# Side-chain swaps in a minibinder against an archaeal Toprim domain-containing protein

This site on an archaeal Toprim domain-containing protein poses a mixed chemical problem. A patch of leucine and valine lies among lysines, arginines and glutamates, beside a loop with exposed backbone groups. A binder has to cover the nonpolar surface while leaving the polar groups either paired or open to water. All structures and binding outcomes here are computed, and none is measured.

Target sequence: MELETVEEWALSLAASKLPVIVEGKRDVSSLKELGVEHVFCLNKEPLYKVIETMASHSKKVVLLTDFDKEGKKLYGVLSSGLSRHGVVVDRFYREWLQKNTEASTIEGLKAT

Starting 68-residue minibinder: QQEEEEEEEDGENRKYENDEEFLRALGRLNARRLRRRGASEEAFREHEAYIRRKLREYYARMARAAAQ

A model of the two together, with the target as the first chain:
């Protein structure tokens, strides 16, 4: 399966039925505009709660924090926390965006 | 001079060697993020209490292991 566009990426992600974690409400809105509905944002929640909540409901998640320095730090900590609770963090959808788009944020996907 | 600056991946590929290292990183990042987002004081206290409890549990496990 080879994805060529952000639209194809979004359709694939939606079809996977994997829950998607993003940083904020603007990111949620951007993904929903692309048809991705199973989206949860960190918003103002303590990070430990997000980790434990996802671990109680899912065995595999997609983690889409921003691609800047701070978003990468957040990804590292969250992915480690989720893994420590037995949750697999899918890397395909995030890495595809990093490789195939110039967006620095999830909300910025619409401008590409 | 001889000491090469070790370039650790501080980003998305960072691995934590033990629970203490992880918990301290989680606490620092959470505090920075919640302040930036304007989170409630209760959210800060709740996360701080969680980190403190988990560190205490970690040190207790380490003390028991060392006594064996």
């Amino acid at each position: 399966m080879e994805l060529e566009t952000v639209e194809e990426w979004a359709l694939s992600l939606a079809a996977s039925k994997l829950p998607v974690i993003v940083e904020g409400k603007r990111d949620v809105s951007s993904l929903k505009e692309l048809g991705v509905e199973h989206v949860f944002c960190l918003n103002k929640e303590p990070l430990y709660k997000v980790i434990e909540t996802m671990a109680s409901h899912s065995k595999k998640v997609v983690l889409l924090t921003d691609f800047d320095k701070e978003g990468k730090k957040l990804y590292g900590v969250l992915s480690s926390g989720l893994s420590r609770h037995g949750v697999v963090v899918d890397r395909f959808y995030r890495e595809w965006l990093q490789k195939n788009t110039e967006a620095s944020t999830i909300e910025g996907l619409k401008a590409t | 001079q001889q000491e090469e600056e070790e370039e650790e991946e501080d980003g998305e590929n960072r691995k934590y060697e033990n629970d203490e290292e992880f918990l301290r990183a989680l606490g620092r990042l959470n505090a920075r993020r919640l302040r930036r987002r304007g989170a409630s004081e209760e959210a800060f206290r709740e996360h701080e209490a969680y980190i403190r409890r988990k560190l205490r549990e970690y040190y207790a496990r380490m003390a028991r292991a060392a006594a064996q």

Binder helix 2 lays F22, L26 and L29 across the patch around target L47, L74 and V77. Helix 1 reaches target R94 through E12, and helix 3 meets target Y48 and K49. Target residues are labelled as such throughout, and all others are the binder's. Each variant is built on and compared with the current lead, initially the starting design.

## The hydrophobic patch and helix 1

The sequence containing D19Q/L26A is predicted to bind the target far more loosely, and the starting design stays. In helix 2, neutral Q19 cannot keep the salt bridge from D19 to target R84. L26 rests against target L47 and V77, whereas the short A26 only grazes the valine. Either the lost charge pair or the lost nonpolar cover could account for the drop.

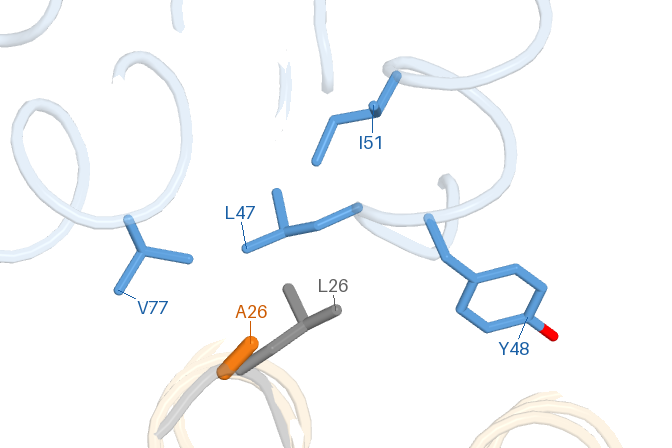
L26A beside target L47 and V77, with the old side chain gray, the new one orange and target residues blue. Dashes in these pictures mark polar contacts in a single prediction; the text follows the consensus of the predictions, so the two can differ.

With L29I/L34R, the binder is expected to bind more avidly, and this variant becomes the current lead. The β-branched I29 keeps target L74 and V77 while trading target L47 for target K73, and nearby L26 gains target Y48 and I51. Farther along helix 2, R34 gives up the contact L34 makes with target K44. A better fit over the patch is a plausible cause, although neither swap is tested alone.

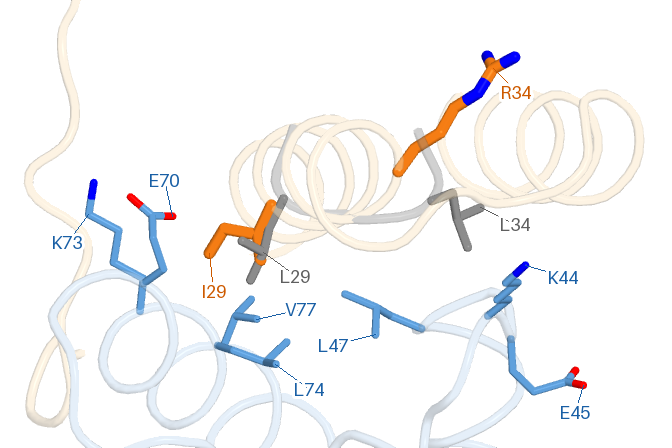
L29I and L34R with target K44, L47, K73, L74 and V77.

If the current lead is edited by E12Q/I29M, it is predicted to bind about as strongly, so neither swap is kept. In helix 1, Q12 replaces the salt bridge to target R94 with a hydrogen bond and retains target K72, Y75 and Q98. The flexible M29 covers the same residues as isoleucine and adds target L47. Both appear to be adequate substitutes.

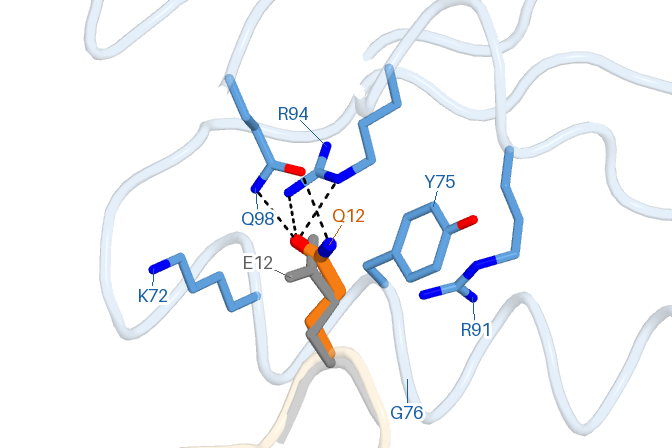
E12Q among target K72, Y75, R94 and Q98.

The computed verdict on E12R/L26Y/I29M/G38K is greatly reduced binding, and the variant is dropped. It cannot be placed reliably on the target, so any explanation rests on the old contacts. R12 would bring a positive charge toward target R94, and K38, in a loop, would do the same near target K44. Y26 might also crowd the space that leucine fills between target L47, Y48, I51 and V77.

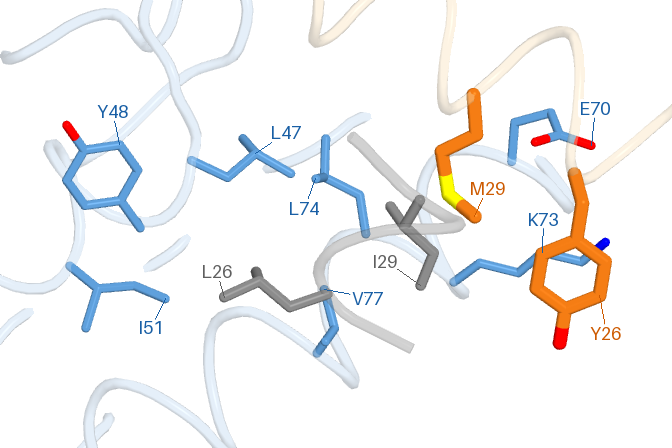
L26Y and I29M laid onto the earlier design's pose, near target L47, Y48, I51, L74 and V77.

Computationally, the binder carrying G11S/Y16V/E17D/R32F binds very unfavorably compared with the current lead, which stands. Its position on the target is again uncertain. F32 cannot form the salt bridge from helix 2 to target E70, and V16 removes a loop aromatic ring that lies against target V77 and S80. G11 and E17 make only marginal contact, though replacing them could alter the local backbone.

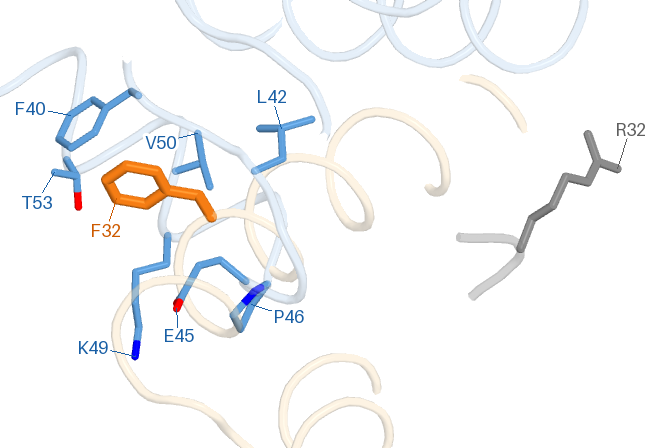
R32F laid onto the earlier design's pose, with target F40, L42, E45, P46 and K49.

The sequence containing G11A/R34L binds more tightly in the prediction and becomes the current lead. G11 scarcely reaches the target, while the methyl group of A11 meets target K73 and may also steady helix 1. The restored L34 again lies against target K44. These gains seem to outweigh losses that include a backbone hydrogen bond between E12 and target K72, but the share of each swap is unknown.

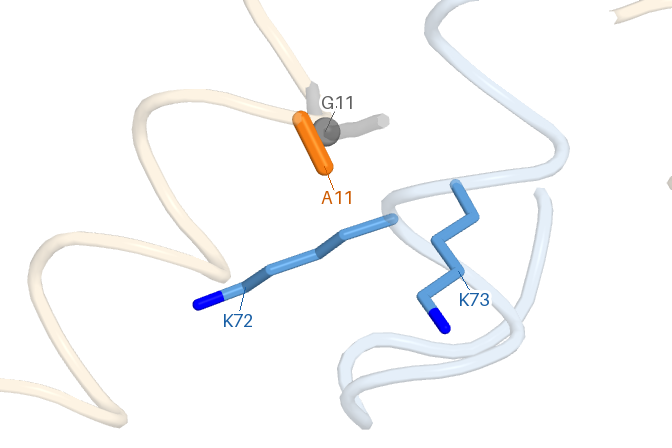
G11A next to target K72 and K73.

## The target loop and its flanks

With E8D/E12T/R37K/E46D, the binder is expected to bind less avidly, and the swaps are discarded. Each shortens a side chain. In helix 1, D8 loses target K72, and T12 keeps only target Y75, forfeiting the links to target R94 and Q98. In helix 2, K37 lacks the hydrogen bonds from R37 to target N43. D46 in helix 3 still engages target Y48 and K49, so lost reach at the other positions is the likelier cause.

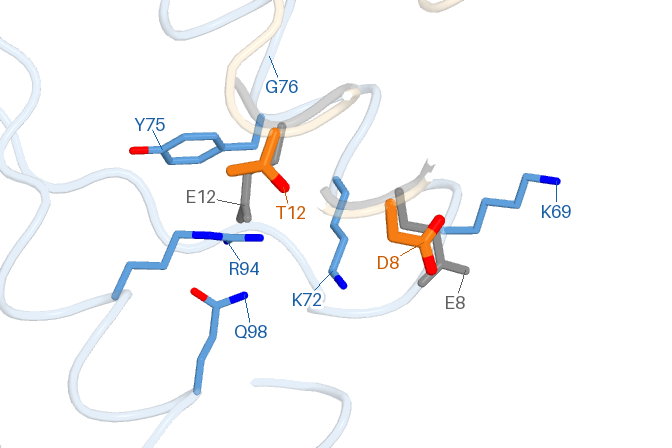
E12T and E8D with target K69, K72, Y75, R94 and Q98.

Edited by A11G/I29L/R37N/H47N, the binder is predicted to bind less strongly, and the current lead holds. The reversions at positions 11 and 29 both give up packing against target K73. N37 touches target K44 but does not hydrogen-bond to target N43. In helix 3, N47 loses target P46 and the hydrogen bond to the backbone of target Y48. The losses are too dispersed to assign to one swap.

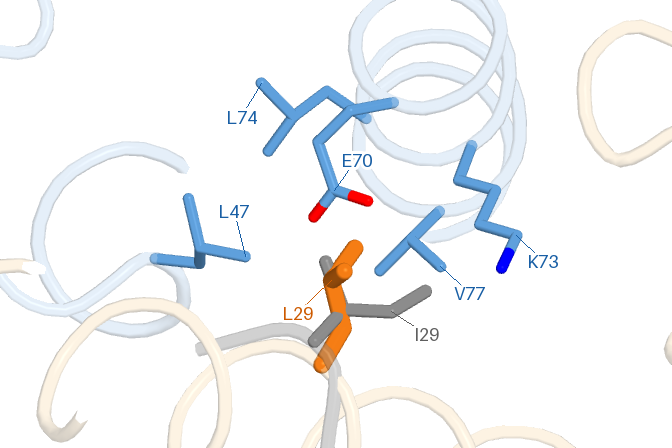
I29L beside target L47, K73, L74 and V77.

The modelled verdict on R33H/A43I is essentially unchanged binding, so the pair is not adopted. From helix 2, R33 forms a salt bridge with target E23 and hydrogen-bonds to the backbone of target E23 and N43. H33 instead bonds to the backbone of target E45 and adds target L47 to its nonpolar neighbors. In helix 3, I43 settles against target P46, which alanine hardly reaches. Gains and losses appear to cancel.

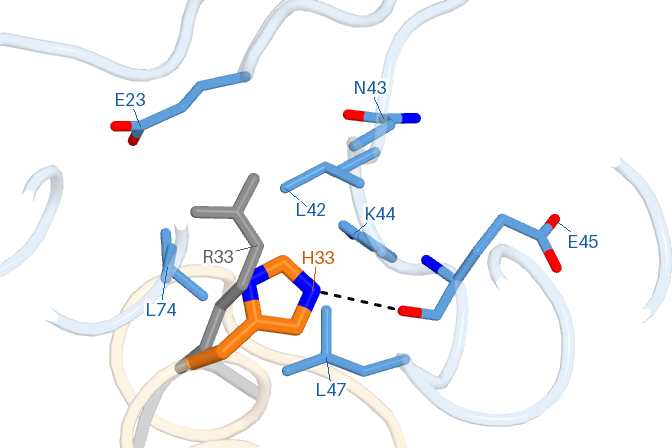
R33H among target E23, L42, N43, E45 and L47.

Computationally, the binder carrying I29L/E46R compares very unfavorably with the current lead and is rejected. E46 hydrogen-bonds to target Y48 and pairs with target K49, whereas R46 merely brushes the tyrosine and brings a like charge toward the lysine. L29 again exchanges target K73 for target L47, and R33 loses its links to target E23. Charge reversal is the likely main cost, although it is not isolated.

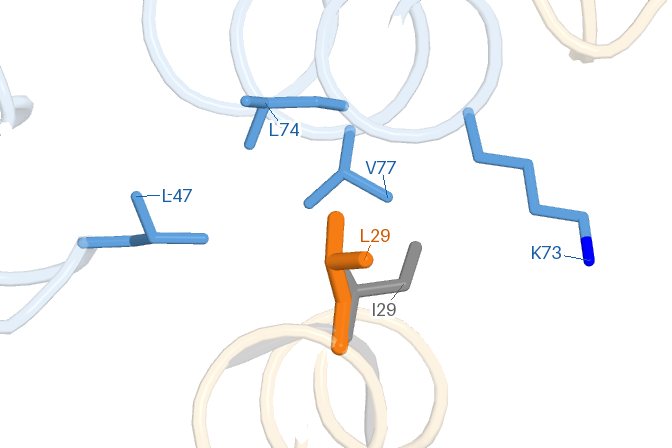
I29L with target L47, K73, L74 and V77.

The sequence containing R33H/H47N is predicted to bind with about the same tightness and is not carried forward. H33 gives up target E23 but hydrogen-bonds to the backbone of target N43 and E45. N47 largely withdraws from target P46 and Y48, and E46 also loses that tyrosine. New contacts, including R36 with target E70 and R37 with target K44, may compensate.

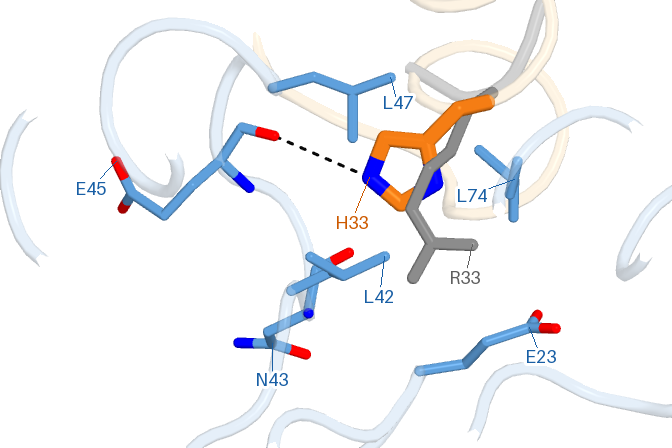
R33H near target E23, N43, E45, L47 and L74.

With N30S/R33H/A43I/H47N, the binder is expected to bind more avidly, and all four swaps enter the current lead. In helix 2, S30 keeps asparagine's hydrogen bond to the backbone of target L47 with a smaller side chain. H33 bonds to the backbone of target N43 and E45, while I43 and N47 both contact target P46. Serine may let the helix sit more comfortably against this loop. N30S is the only swap not seen earlier, but the other three have not been combined before, so the gain belongs to the set.

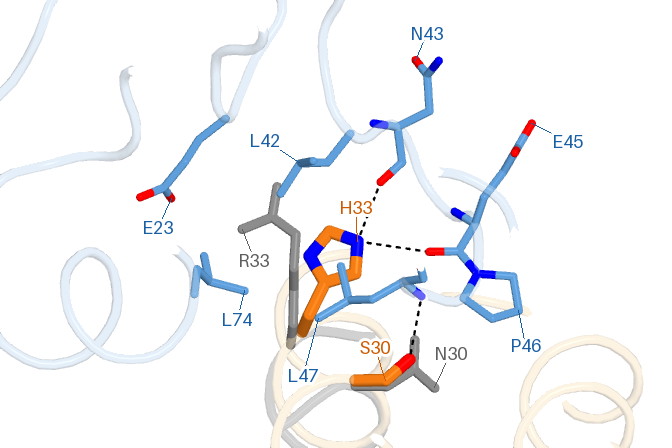
R33H and N30S beside target L42, N43, E45, P46 and L47.

## The polar rim

If this binder is edited by E12Q/R37L, it is predicted to bind about as strongly, and the current lead is retained. Q12 again hydrogen-bonds to target R94 and Q98, suggesting that a charge is dispensable here. L37 cannot make arginine's hydrogen bond to the backbone of target E23, but it stays against target K44, which L34 now also reaches.

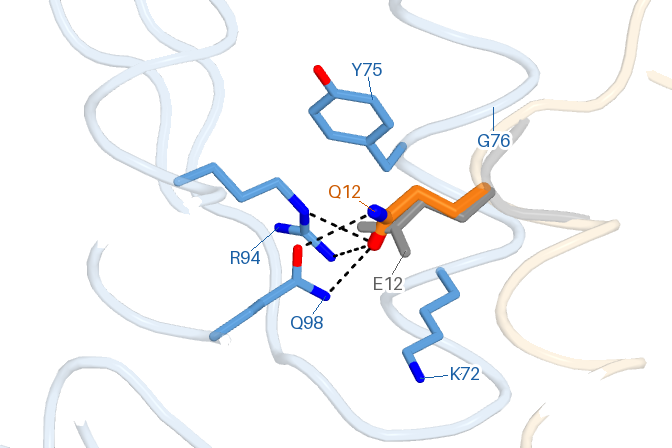
E12Q with target K72, Y75, R94 and Q98.

The predicted verdict on E12Q/R32L is roughly unchanged binding, and neither swap is kept. Q12 behaves as before. L32 loses the salt bridge to target E70 and finds no lasting partner, while E8 gains a salt bridge to target K72. The charge pair at position 32 may contribute little, as is common for exposed pairs, or the new one may offset its loss.

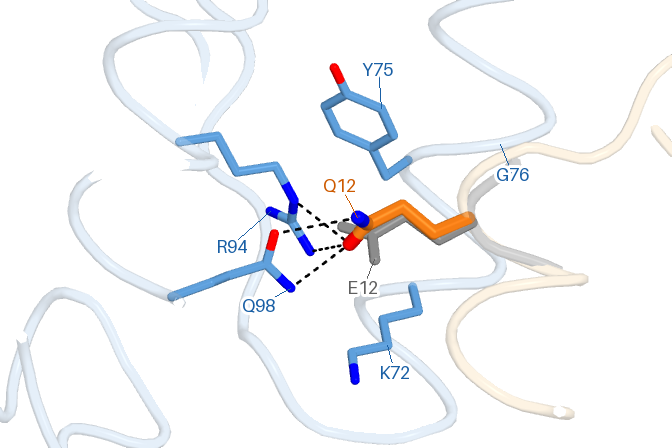
E12Q near target Y75, G76, R94 and Q98.

Computationally, the binder carrying E4R/I43V binds comparably to the current lead, which remains in place. Position 4 in helix 1 has no persistent target contact with either charge. V43 touches target P46 as isoleucine does, so the smaller branched side chain seems sufficient.

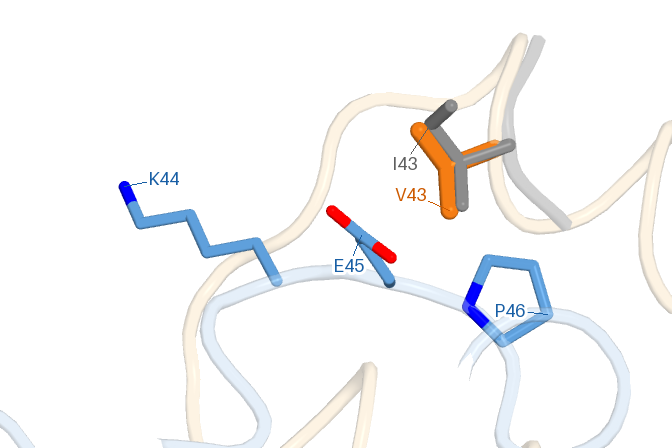
I43V beside target K44, E45 and P46.

The sequence containing R37Q/Y50F is modelled to bind about as tightly and is set aside. Q37 loses the bond to the backbone of target E23 and only skims target N43 and K44. In helix 3, F50 keeps its ring against target Y48 but, lacking a hydroxyl, no longer engages target E52. These polar links may be worth little because water can replace them.

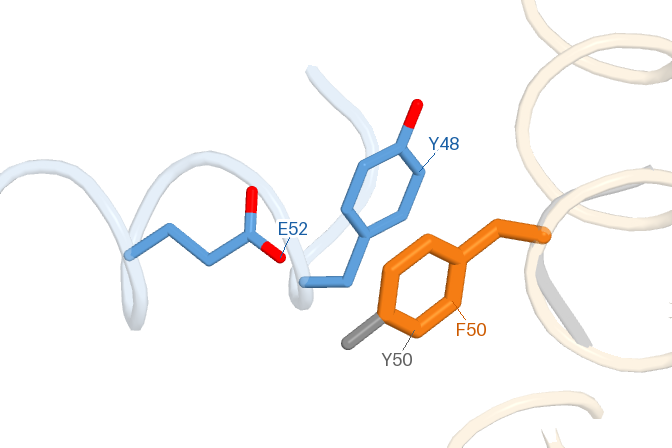
Y50F with target Y48 and E52.

With E12Y/R32H/L34Q/I43F, the binder is expected to bind less avidly, and the variant is dropped. Y12 retains only target K72, losing target Y75, R94 and Q98. H32 holds target E70 by a hydrogen bond in place of a salt bridge, and Q34 keeps leucine's neighbors. The larger F43 spreads over target K44, E45 and P46, while H33 loses target L47 and its bond to target E45. The cost may arise at position 12, along the target loop, or both.

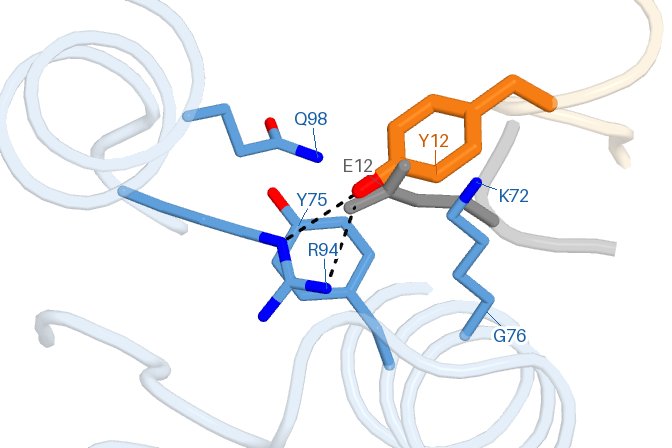
E12Y among target K72, Y75, R94 and Q98.

## The whole interface

The best design overall carries G11A/L29I/N30S/R33H/A43I/H47N. It is predicted to bind far better than the starting design, and its interface is modelled with confidence.

Final sequence: QQEEEEEEEDAENRKYENDEEFLRALGRISARHLRRRGASEEIFRENEAYIRRKLREYYARMARAAAQ

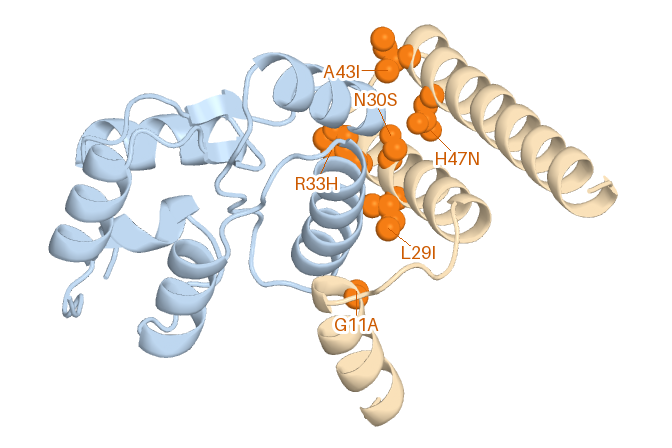
The final complex, with the target pale blue, the binder pale orange and side chains that differ from the start as orange spheres.

The predictions favor a nonpolar center on helix 2, with F22, L26 and I29 gathered around target V77. Isoleucine or methionine at position 29 also reaches target K73, as does alanine at position 11. Along the target loop, they favor S30 and H33 bonding to exposed backbone, in combination with L34, a branched residue at position 43 and N47 around target P46. Because the swaps come in groups, these individual roles are inferred.

At the edges, the favored designs keep acidic D19 opposite target R84 and E46 opposite target K49, with glutamate or glutamine at position 12 to reach target R94 and Q98. Positions 32 and 37 can shed their charge in some combinations, and position 50 accepts tyrosine or phenylalanine. The changes to avoid, each seen only in variants with weaker predicted binding, include alanine or tyrosine at position 26, loss of the charge at 19, arginine at 46, and threonine, tyrosine or arginine at 12.